Designing a minibinder against 6-carboxy-5,6,7,8-tetrahydropterin synthase

The target is 6-carboxy-5,6,7,8-tetrahydropterin synthase from Actinomycetes, and the sequence shown may be one domain of it.

Target sequence: MFEITKRFTIEAAHFLPLVPDQHPCANMHGHSYVVEVSVAGELDEYGWVMDFAEIGSVFEPIRTLLDHRLLNDVAGLENPTSEIMSQWIFESMRPNVPRLAWVKVSETATSSSTYRPG

Starting binder, 64 residues: RPPLNIDFSRFDSAVEALNYYFEIYKGRLPAEDLSDEDLEYLRSLSPRDFFRVAFDLWDEYLAQ

Predicted starting complex, target first:
Amino acid sequence: MFEITKRFTIEAAHFLPLVPDQHPCANMHGHSYVVEVSVAGELDEYGWVMDFAEIGSVFEPIRTLLDHRLLNDVAGLENPTSEIMSQWIFESMRPNVPRLAWVKVSETATSSSTYRPG
Amino acid sequence: RPPLNIDFSRFDSAVEALNYYFEIYKGRLPAEDLSDEDLEYLRSLSPRDFFRVAFDLWDEYLAQ
């Protein structure tokens, strides 16, 4: 069993509508997100779990919806915590990547959220 | 929408540039490279519209 990971960058703005007004995240602000996508499985005839280029192609519509945008305007991301983003991205990719294992969204170099379906 | 003359060349990323100009929008930094007319226009925008306009301008800058 192998697990492969591909990393993407999303630059976007957001605000967190449910935190108290004085919390810094209540104010609109930009972040450089790192999105890591993991696929698990056995090797194929090429010695791959999955072609990294195919993972990139499945992610590209997601990048187009999120990159250089206000996340709060995207359906399902009205409260765009990194937890909710990781789940949203996972569910968006799952129909085209049946062996998708998890999605991780890093808002800063030191903080991240990972979604794994149960 | 009037044309804006924003100098993006000193920034390494969209987020860096947009967060900087948002501080000018809020009045926390001086508007050193914006005309009074451009600043008045930007401050007429809601924060949501500010980020939408600024990202679009960044994308136009990158396309050149």

The site on the target spans strands (Glu11 to Ala13, His29 to Ser32), loops (Phe15, Asn27, Met28, His68 to Leu70) and the helical residues Asn72 and Asp73. All structures and binding outcomes here are computed, not measured. Each variant is made from the best design so far and compared with it. At first that is the starting binder, which has no reliable placement on the target.

1. Should I expect arginine in place of the binder's Ala14 to change binding? Prediction: Yes, for the worse. A small side chain in the first helix becomes long and positively charged. Neither design has a dependable pose, so contacts cannot explain the loss.

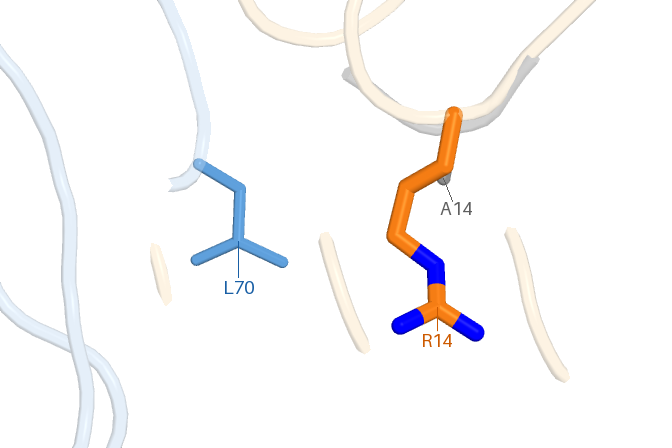
Arginine in place of Ala14 near target Leu70, with the old side chain gray, the new one orange and target residues blue. In every panel, a dashed line is a polar contact in that particular model; the description keeps to bonds found in a majority of the models.

2. Does isoleucine in place of the binder's Ala14 leave affinity intact? Prediction: No, modelled affinity drops. A branched hydrophobic side chain also leaves the binder's placement uncertain, and alanine stays.

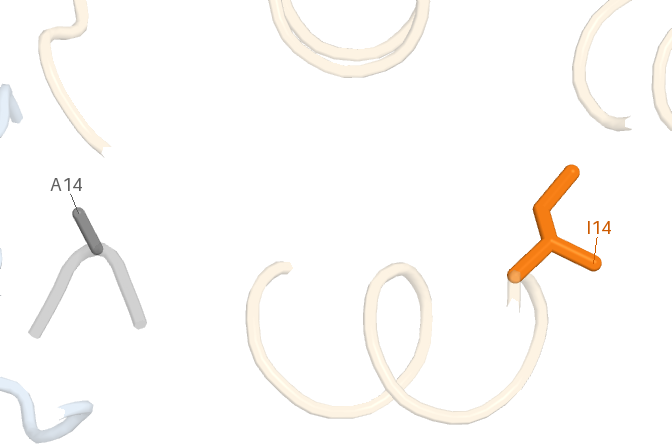
Isoleucine in place of Ala14, with no target residue close enough to draw.

3. Is the variant with lysines in place of the binder's Val15 and Asn19 better, worse or tied? Prediction: Worse. The first helix gains positive charge without finding a settled pose. Neither edit can be blamed alone, and both are dropped.

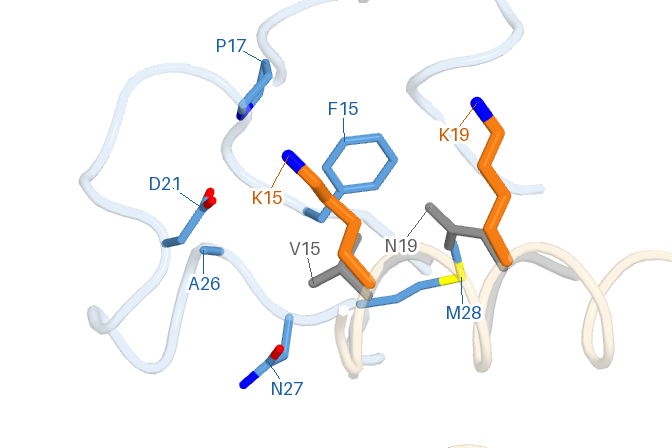
Lysines in place of Val15 and Asn19, with target Phe15, Pro17, Asp21, Ala26, Asn27 and Met28.

4. Should I prioritize threonine in place of the binder's Phe55? Prediction: No, expected binding falls. The third helix trades an aromatic ring for a small polar group, but there are no trustworthy contacts to interpret.

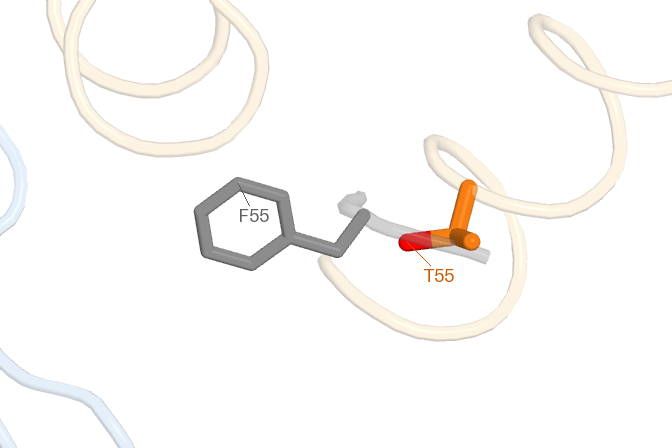
Threonine in place of Phe55, with no target residue close enough to draw.

5. Should I expect isoleucine in place of the binder's Phe22, with asparagine in place of Phe55, to change binding? Prediction: Yes, for the worse. The first and third helices each lose a ring. Placement remains unresolved, as does each edit's share of the loss.

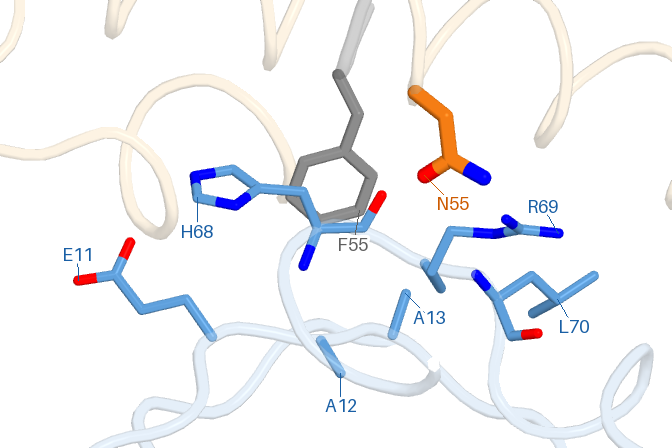
Asparagine in place of Phe55, with target Glu11 to Ala13 and His68 to Leu70.

6. Does affinity hold with aspartate in place of the binder's Val15 and serine in place of Arg48? Prediction: No, computed affinity drops. These edits, in the first helix and a loop, both make the binder more negative. Without a credible pose, the role of charge is unknown.

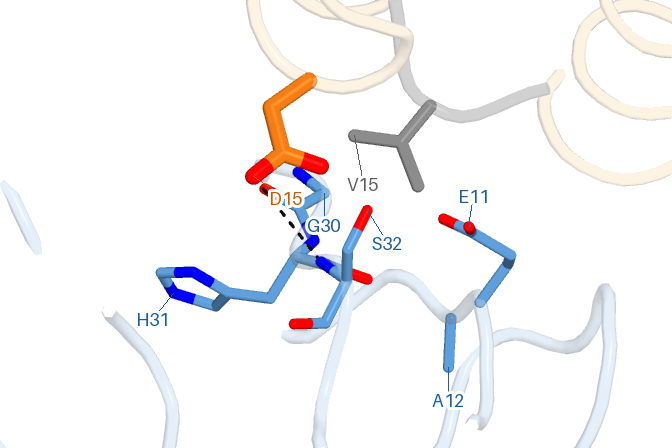
Aspartate in place of Val15, with target Glu11, Ala12 and Gly30 to Ser32.

7. Is tyrosine in place of the binder's Ala14 better, worse or a tie? Prediction: Worse. Again there is no clear pose. Arginine, isoleucine and tyrosine all trail alanine despite their different chemistry, which suggests that this position prefers something small.

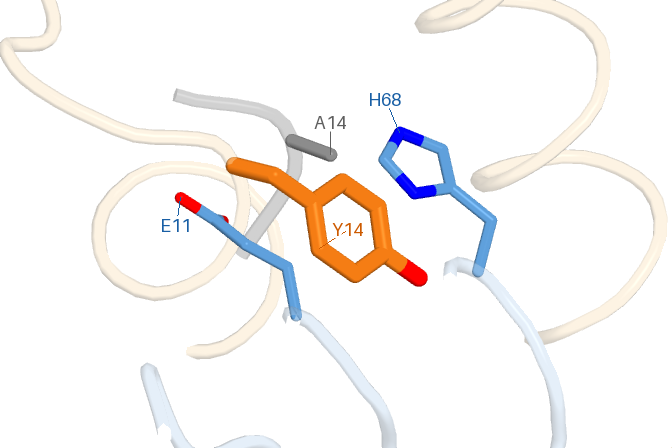
Tyrosine in place of Ala14, with target Glu11 and His68.

8. Should I prioritize serine in place of the binder's Val15, with aspartate in place of Arg48? Prediction: No, expected binding falls. A hydrophobic helix position turns polar and a loop charge reverses, with no reliable contacts to explain the result. The starting binder remains the best design so far.

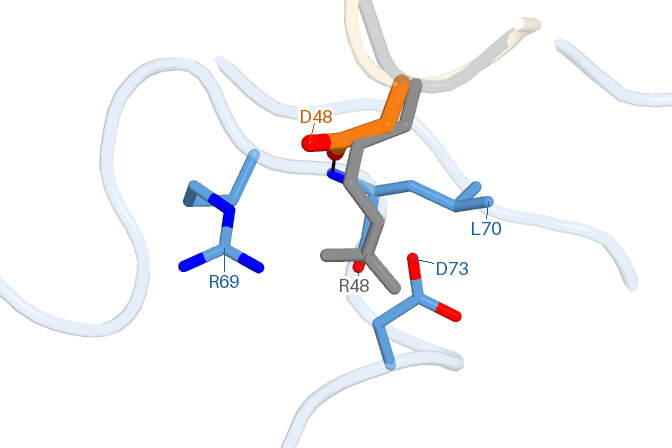
Aspartate in place of Arg48, with target Arg69, Leu70 and Asp73.

9. Should I expect tryptophan in place of the binder's Phe22, with proline in place of Phe51, to change binding? Prediction: Yes, greatly for the better. The binder now takes a well-defined pose. Trp22, in the first helix, hydrogen-bonds to target Asn27 and the backbone of target Met28, and rests against that methionine. Pro51, in the third helix, nestles against target Ala13, Met28 and Leu70. Tryptophan offers a ring NH that phenylalanine lacks, and compact proline plausibly suits the hydrophobic patch, but neither edit is tested alone. Both are carried forward.

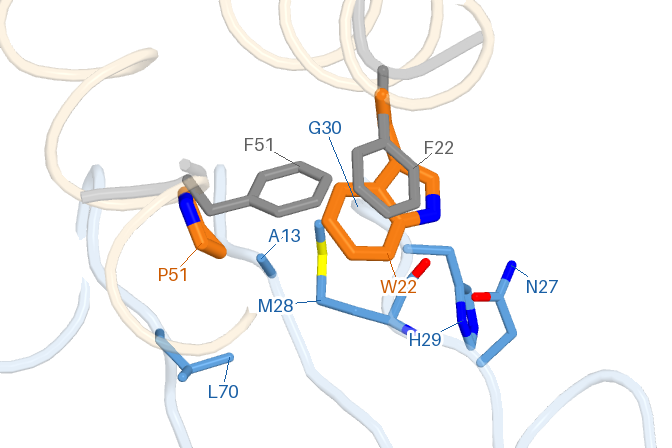
Tryptophan in place of Phe22 and proline in place of Phe51, with target Ala13, Asn27 to Gly30 and Leu70.

10. Does glutamine in place of the binder's Asn19 leave affinity intact? Prediction: No, modelled affinity drops sharply. Asn19 hydrogen-bonds to the backbone of target Gly30, whereas the variant cannot be placed reliably. Glutamine carries the same amide one carbon farther out, so reach probably matters. Asparagine stays.

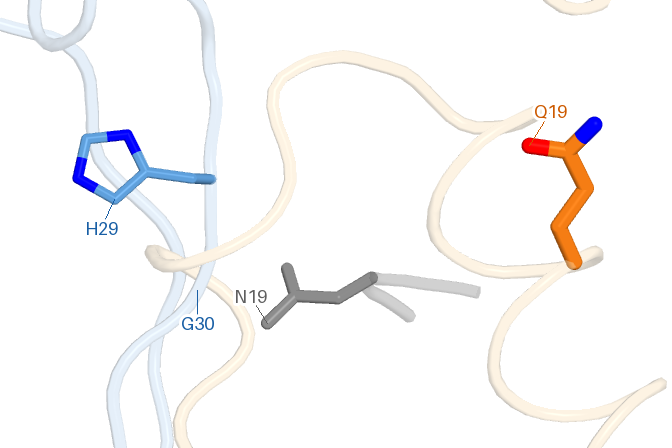
Glutamine in place of Asn19, with target His29 and Gly30.

11. Is histidine in place of the binder's Arg52 better, worse or a tie? Prediction: About a tie. Arg52, in the third helix, has no consistent contact with the target. His52 lies against target Arg69 and Leu70 and hydrogen-bonds to Asp73, while binder Pro51 loses touch with target Ala13. The gains and the loss may cancel, and the edit is not adopted here.

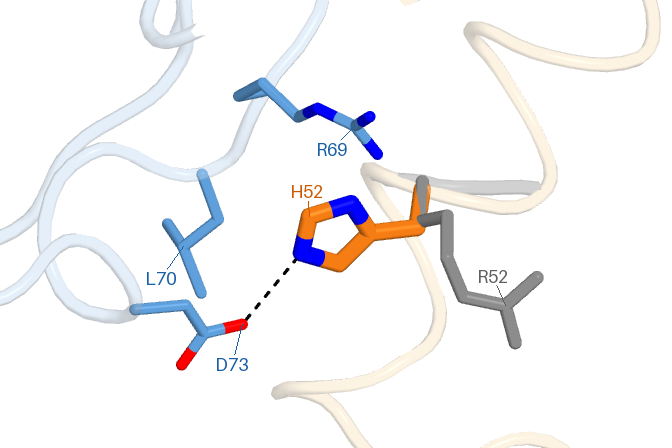
Histidine in place of Arg52, with target Arg69, Leu70 and Asp73.

12. Should I prioritize lysine in place of the binder's Val15, with asparagine in place of Trp22? Prediction: No, expected binding falls steeply. Val15 sits against target Glu11, Gly30 and His31, and Trp22 engages target Asn27 and Met28. With both replaced, the pose becomes uncertain. Lost nonpolar packing at either position could be responsible, and both edits are dropped.

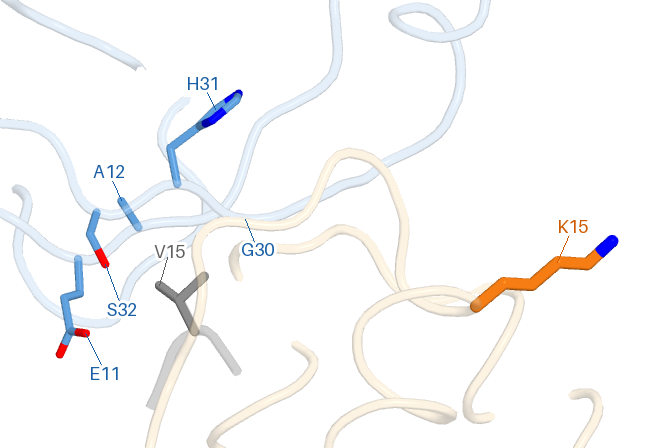
Lysine in place of Val15, with target Glu11, Ala12 and Gly30 to Ser32.

13. Should I expect phenylalanine in place of the binder's Val15 to change binding? Prediction: Yes, much for the worse. Valine's fit against target Glu11, Gly30 and His31 gives way to an unsettled placement. This version of the binder may struggle to accommodate a ring there, and valine stays.

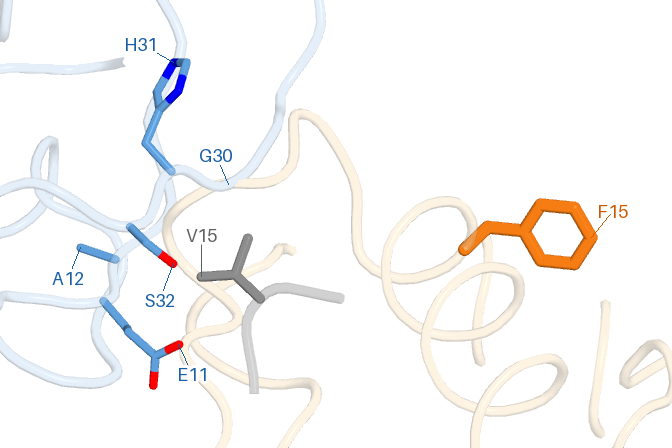
Phenylalanine in place of Val15, with target Glu11, Ala12 and Gly30 to Ser32.

14. Does asparagine in place of the binder's Val15 leave affinity intact? Prediction: No, computed affinity drops a long way. No dependable contacts replace valine's packing on the target strands. Asparagine is close to valine in size, so its polarity or different shape is the likelier problem. The edit is discarded.

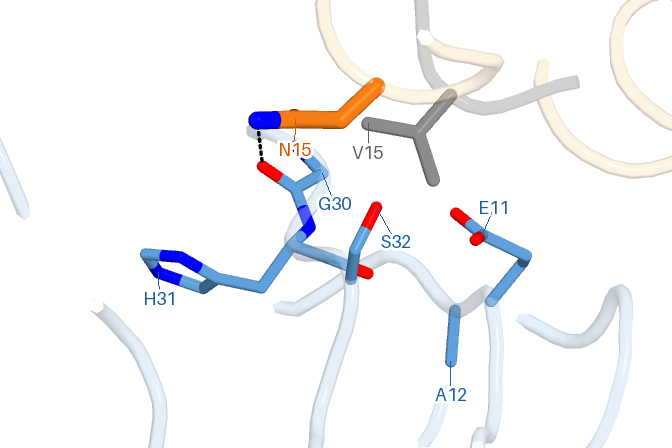
Asparagine in place of Val15, with target Glu11, Ala12 and Gly30 to Ser32.

15. Is the variant with histidines in place of the binder's Ser13 and Arg52 better, worse or tied? Prediction: Better. Ser13, in a loop, only grazes target Glu11, while His13 leans on it and hydrogen-bonds to it. The backbone of binder Ala14 also gains a hydrogen bond to that glutamate. His52 again meets target Arg69, Leu70 and Asp73, and binder Pro51 again loses target Ala13. Since His52 alone ties, the gain probably depends on His13, by itself or in combination. Both edits are carried forward.

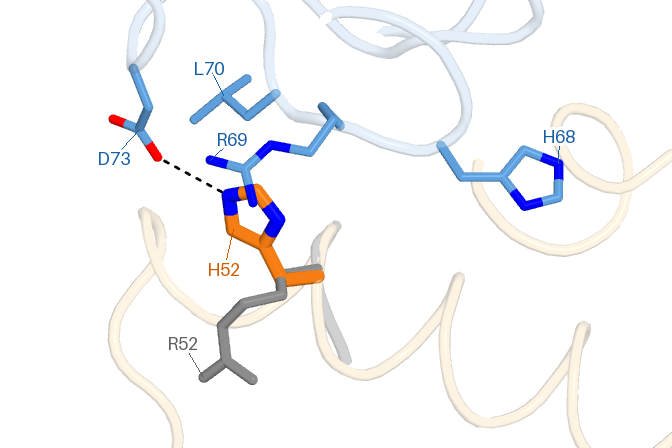
Histidine in place of Arg52, with target His68, Arg69, Leu70 and Asp73.

16. Should I prioritize glutamine in place of the binder's Trp22, with threonine in place of Phe55? Prediction: No, expected binding falls heavily. Trp22 engages target Asn27 and Met28, and Phe55 covers target Ala12, Ala13, His68 and Arg69. The variant has no convincing pose. Smaller polar side chains probably cannot replace those broad ring surfaces, though their separate costs are unknown. Both rings stay.

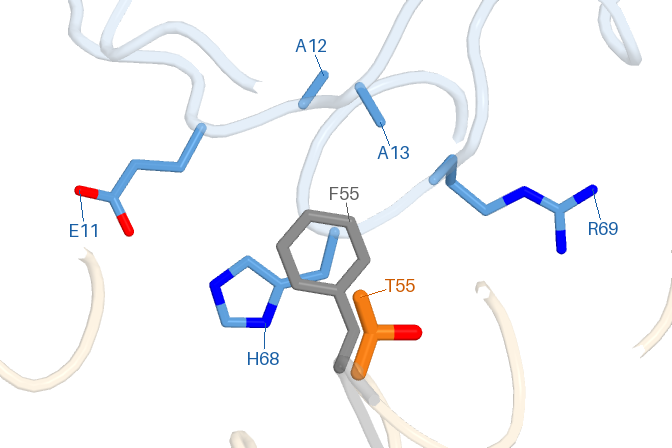
Threonine in place of Phe55, with target Glu11 to Ala13, His68 and Arg69.

17. Should I expect phenylalanine in place of the binder's Val15 to change binding in the best design so far? Prediction: No, it leaves modelled binding about intact. The ring keeps valine's contacts with target Glu11, Gly30 and His31 and reaches Ser32, while the residue's backbone hydrogen-bonds to Glu11. The same edit is very costly in variant 13, so the histidines added since may steady the interface enough to tolerate it. The extra contacts bring no clear gain, and valine stays.

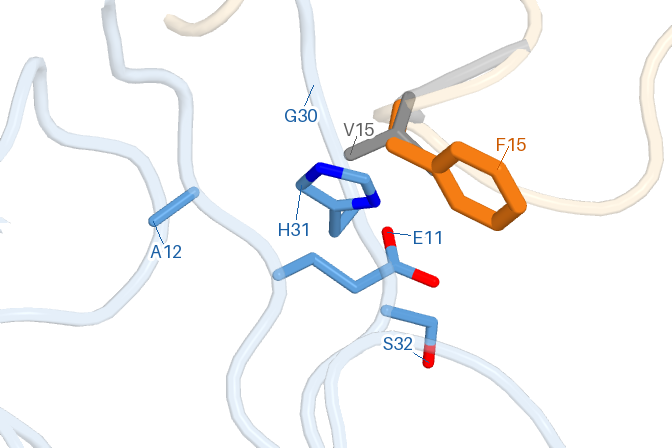
Phenylalanine in place of Val15, with target Glu11, Ala12 and Gly30 to Ser32.

18. Does aspartate in place of the binder's Asn19 leave affinity intact? Prediction: No, computed affinity actually increases. Asp19 keeps the hydrogen bond to the backbone of target Gly30 and adds contact with target His29. Unlike glutamine, aspartate preserves asparagine's length, and its carboxylate may be a better partner for a backbone NH and a nearby histidine. The edit is kept.

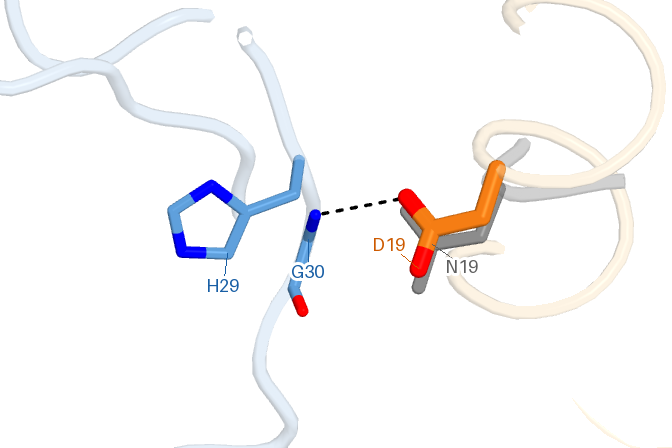
Aspartate in place of Asn19, with target His29 and Gly30.

Variant 18 is the best design overall, carrying His13, Asp19, Trp22, Pro51 and His52. It is predicted to bind far better than the starting binder, with a confidently modelled interface.

Final sequence: RPPLNIDFSRFDHAVEALDYYWEIYKGRLPAEDLSDEDLEYLRSLSPRDFPHVAFDLWDEYLAQ

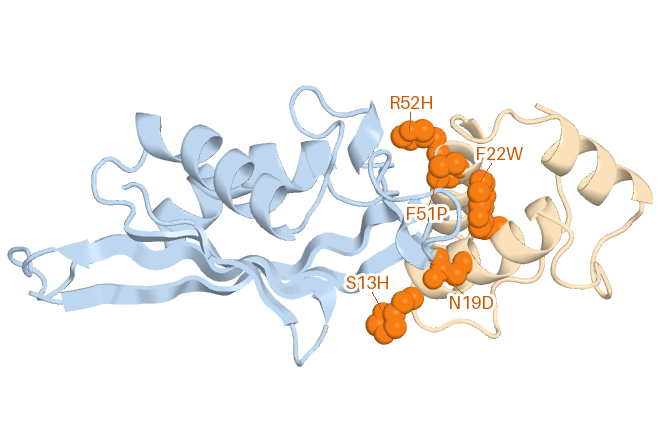
The final complex, with the target pale blue, the binder pale orange and side chains that differ from the start as orange spheres.

Along the target's strands, the predictions favor a hydrogen-bonding histidine at binder position 13, a small alanine at 14, hydrophobic valine at 15 and short, acidic aspartate at 19. Against the target's loops they favor aromatic Trp22 together with compact Pro51, plus the ring of Phe55. Binder His52 reaches target Asp73 but shows no benefit alone.

Other unchanged binder residues complete the modelled interface. Leu18 rests on target Ala13 and Met28, Glu23 and Arg28 hydrogen-bond to target Asn27, Arg48 forms a salt bridge with target Asp73, and Asp59 hydrogen-bonds to target His68.

In the binder, the predictions argue against enlarging position 14 (tested only in the starting design), making 15 polar, lengthening 19, or exchanging the rings at 22 and 55 for smaller polar groups. They tolerate phenylalanine at 15 only in the design that already carries His13 and His52.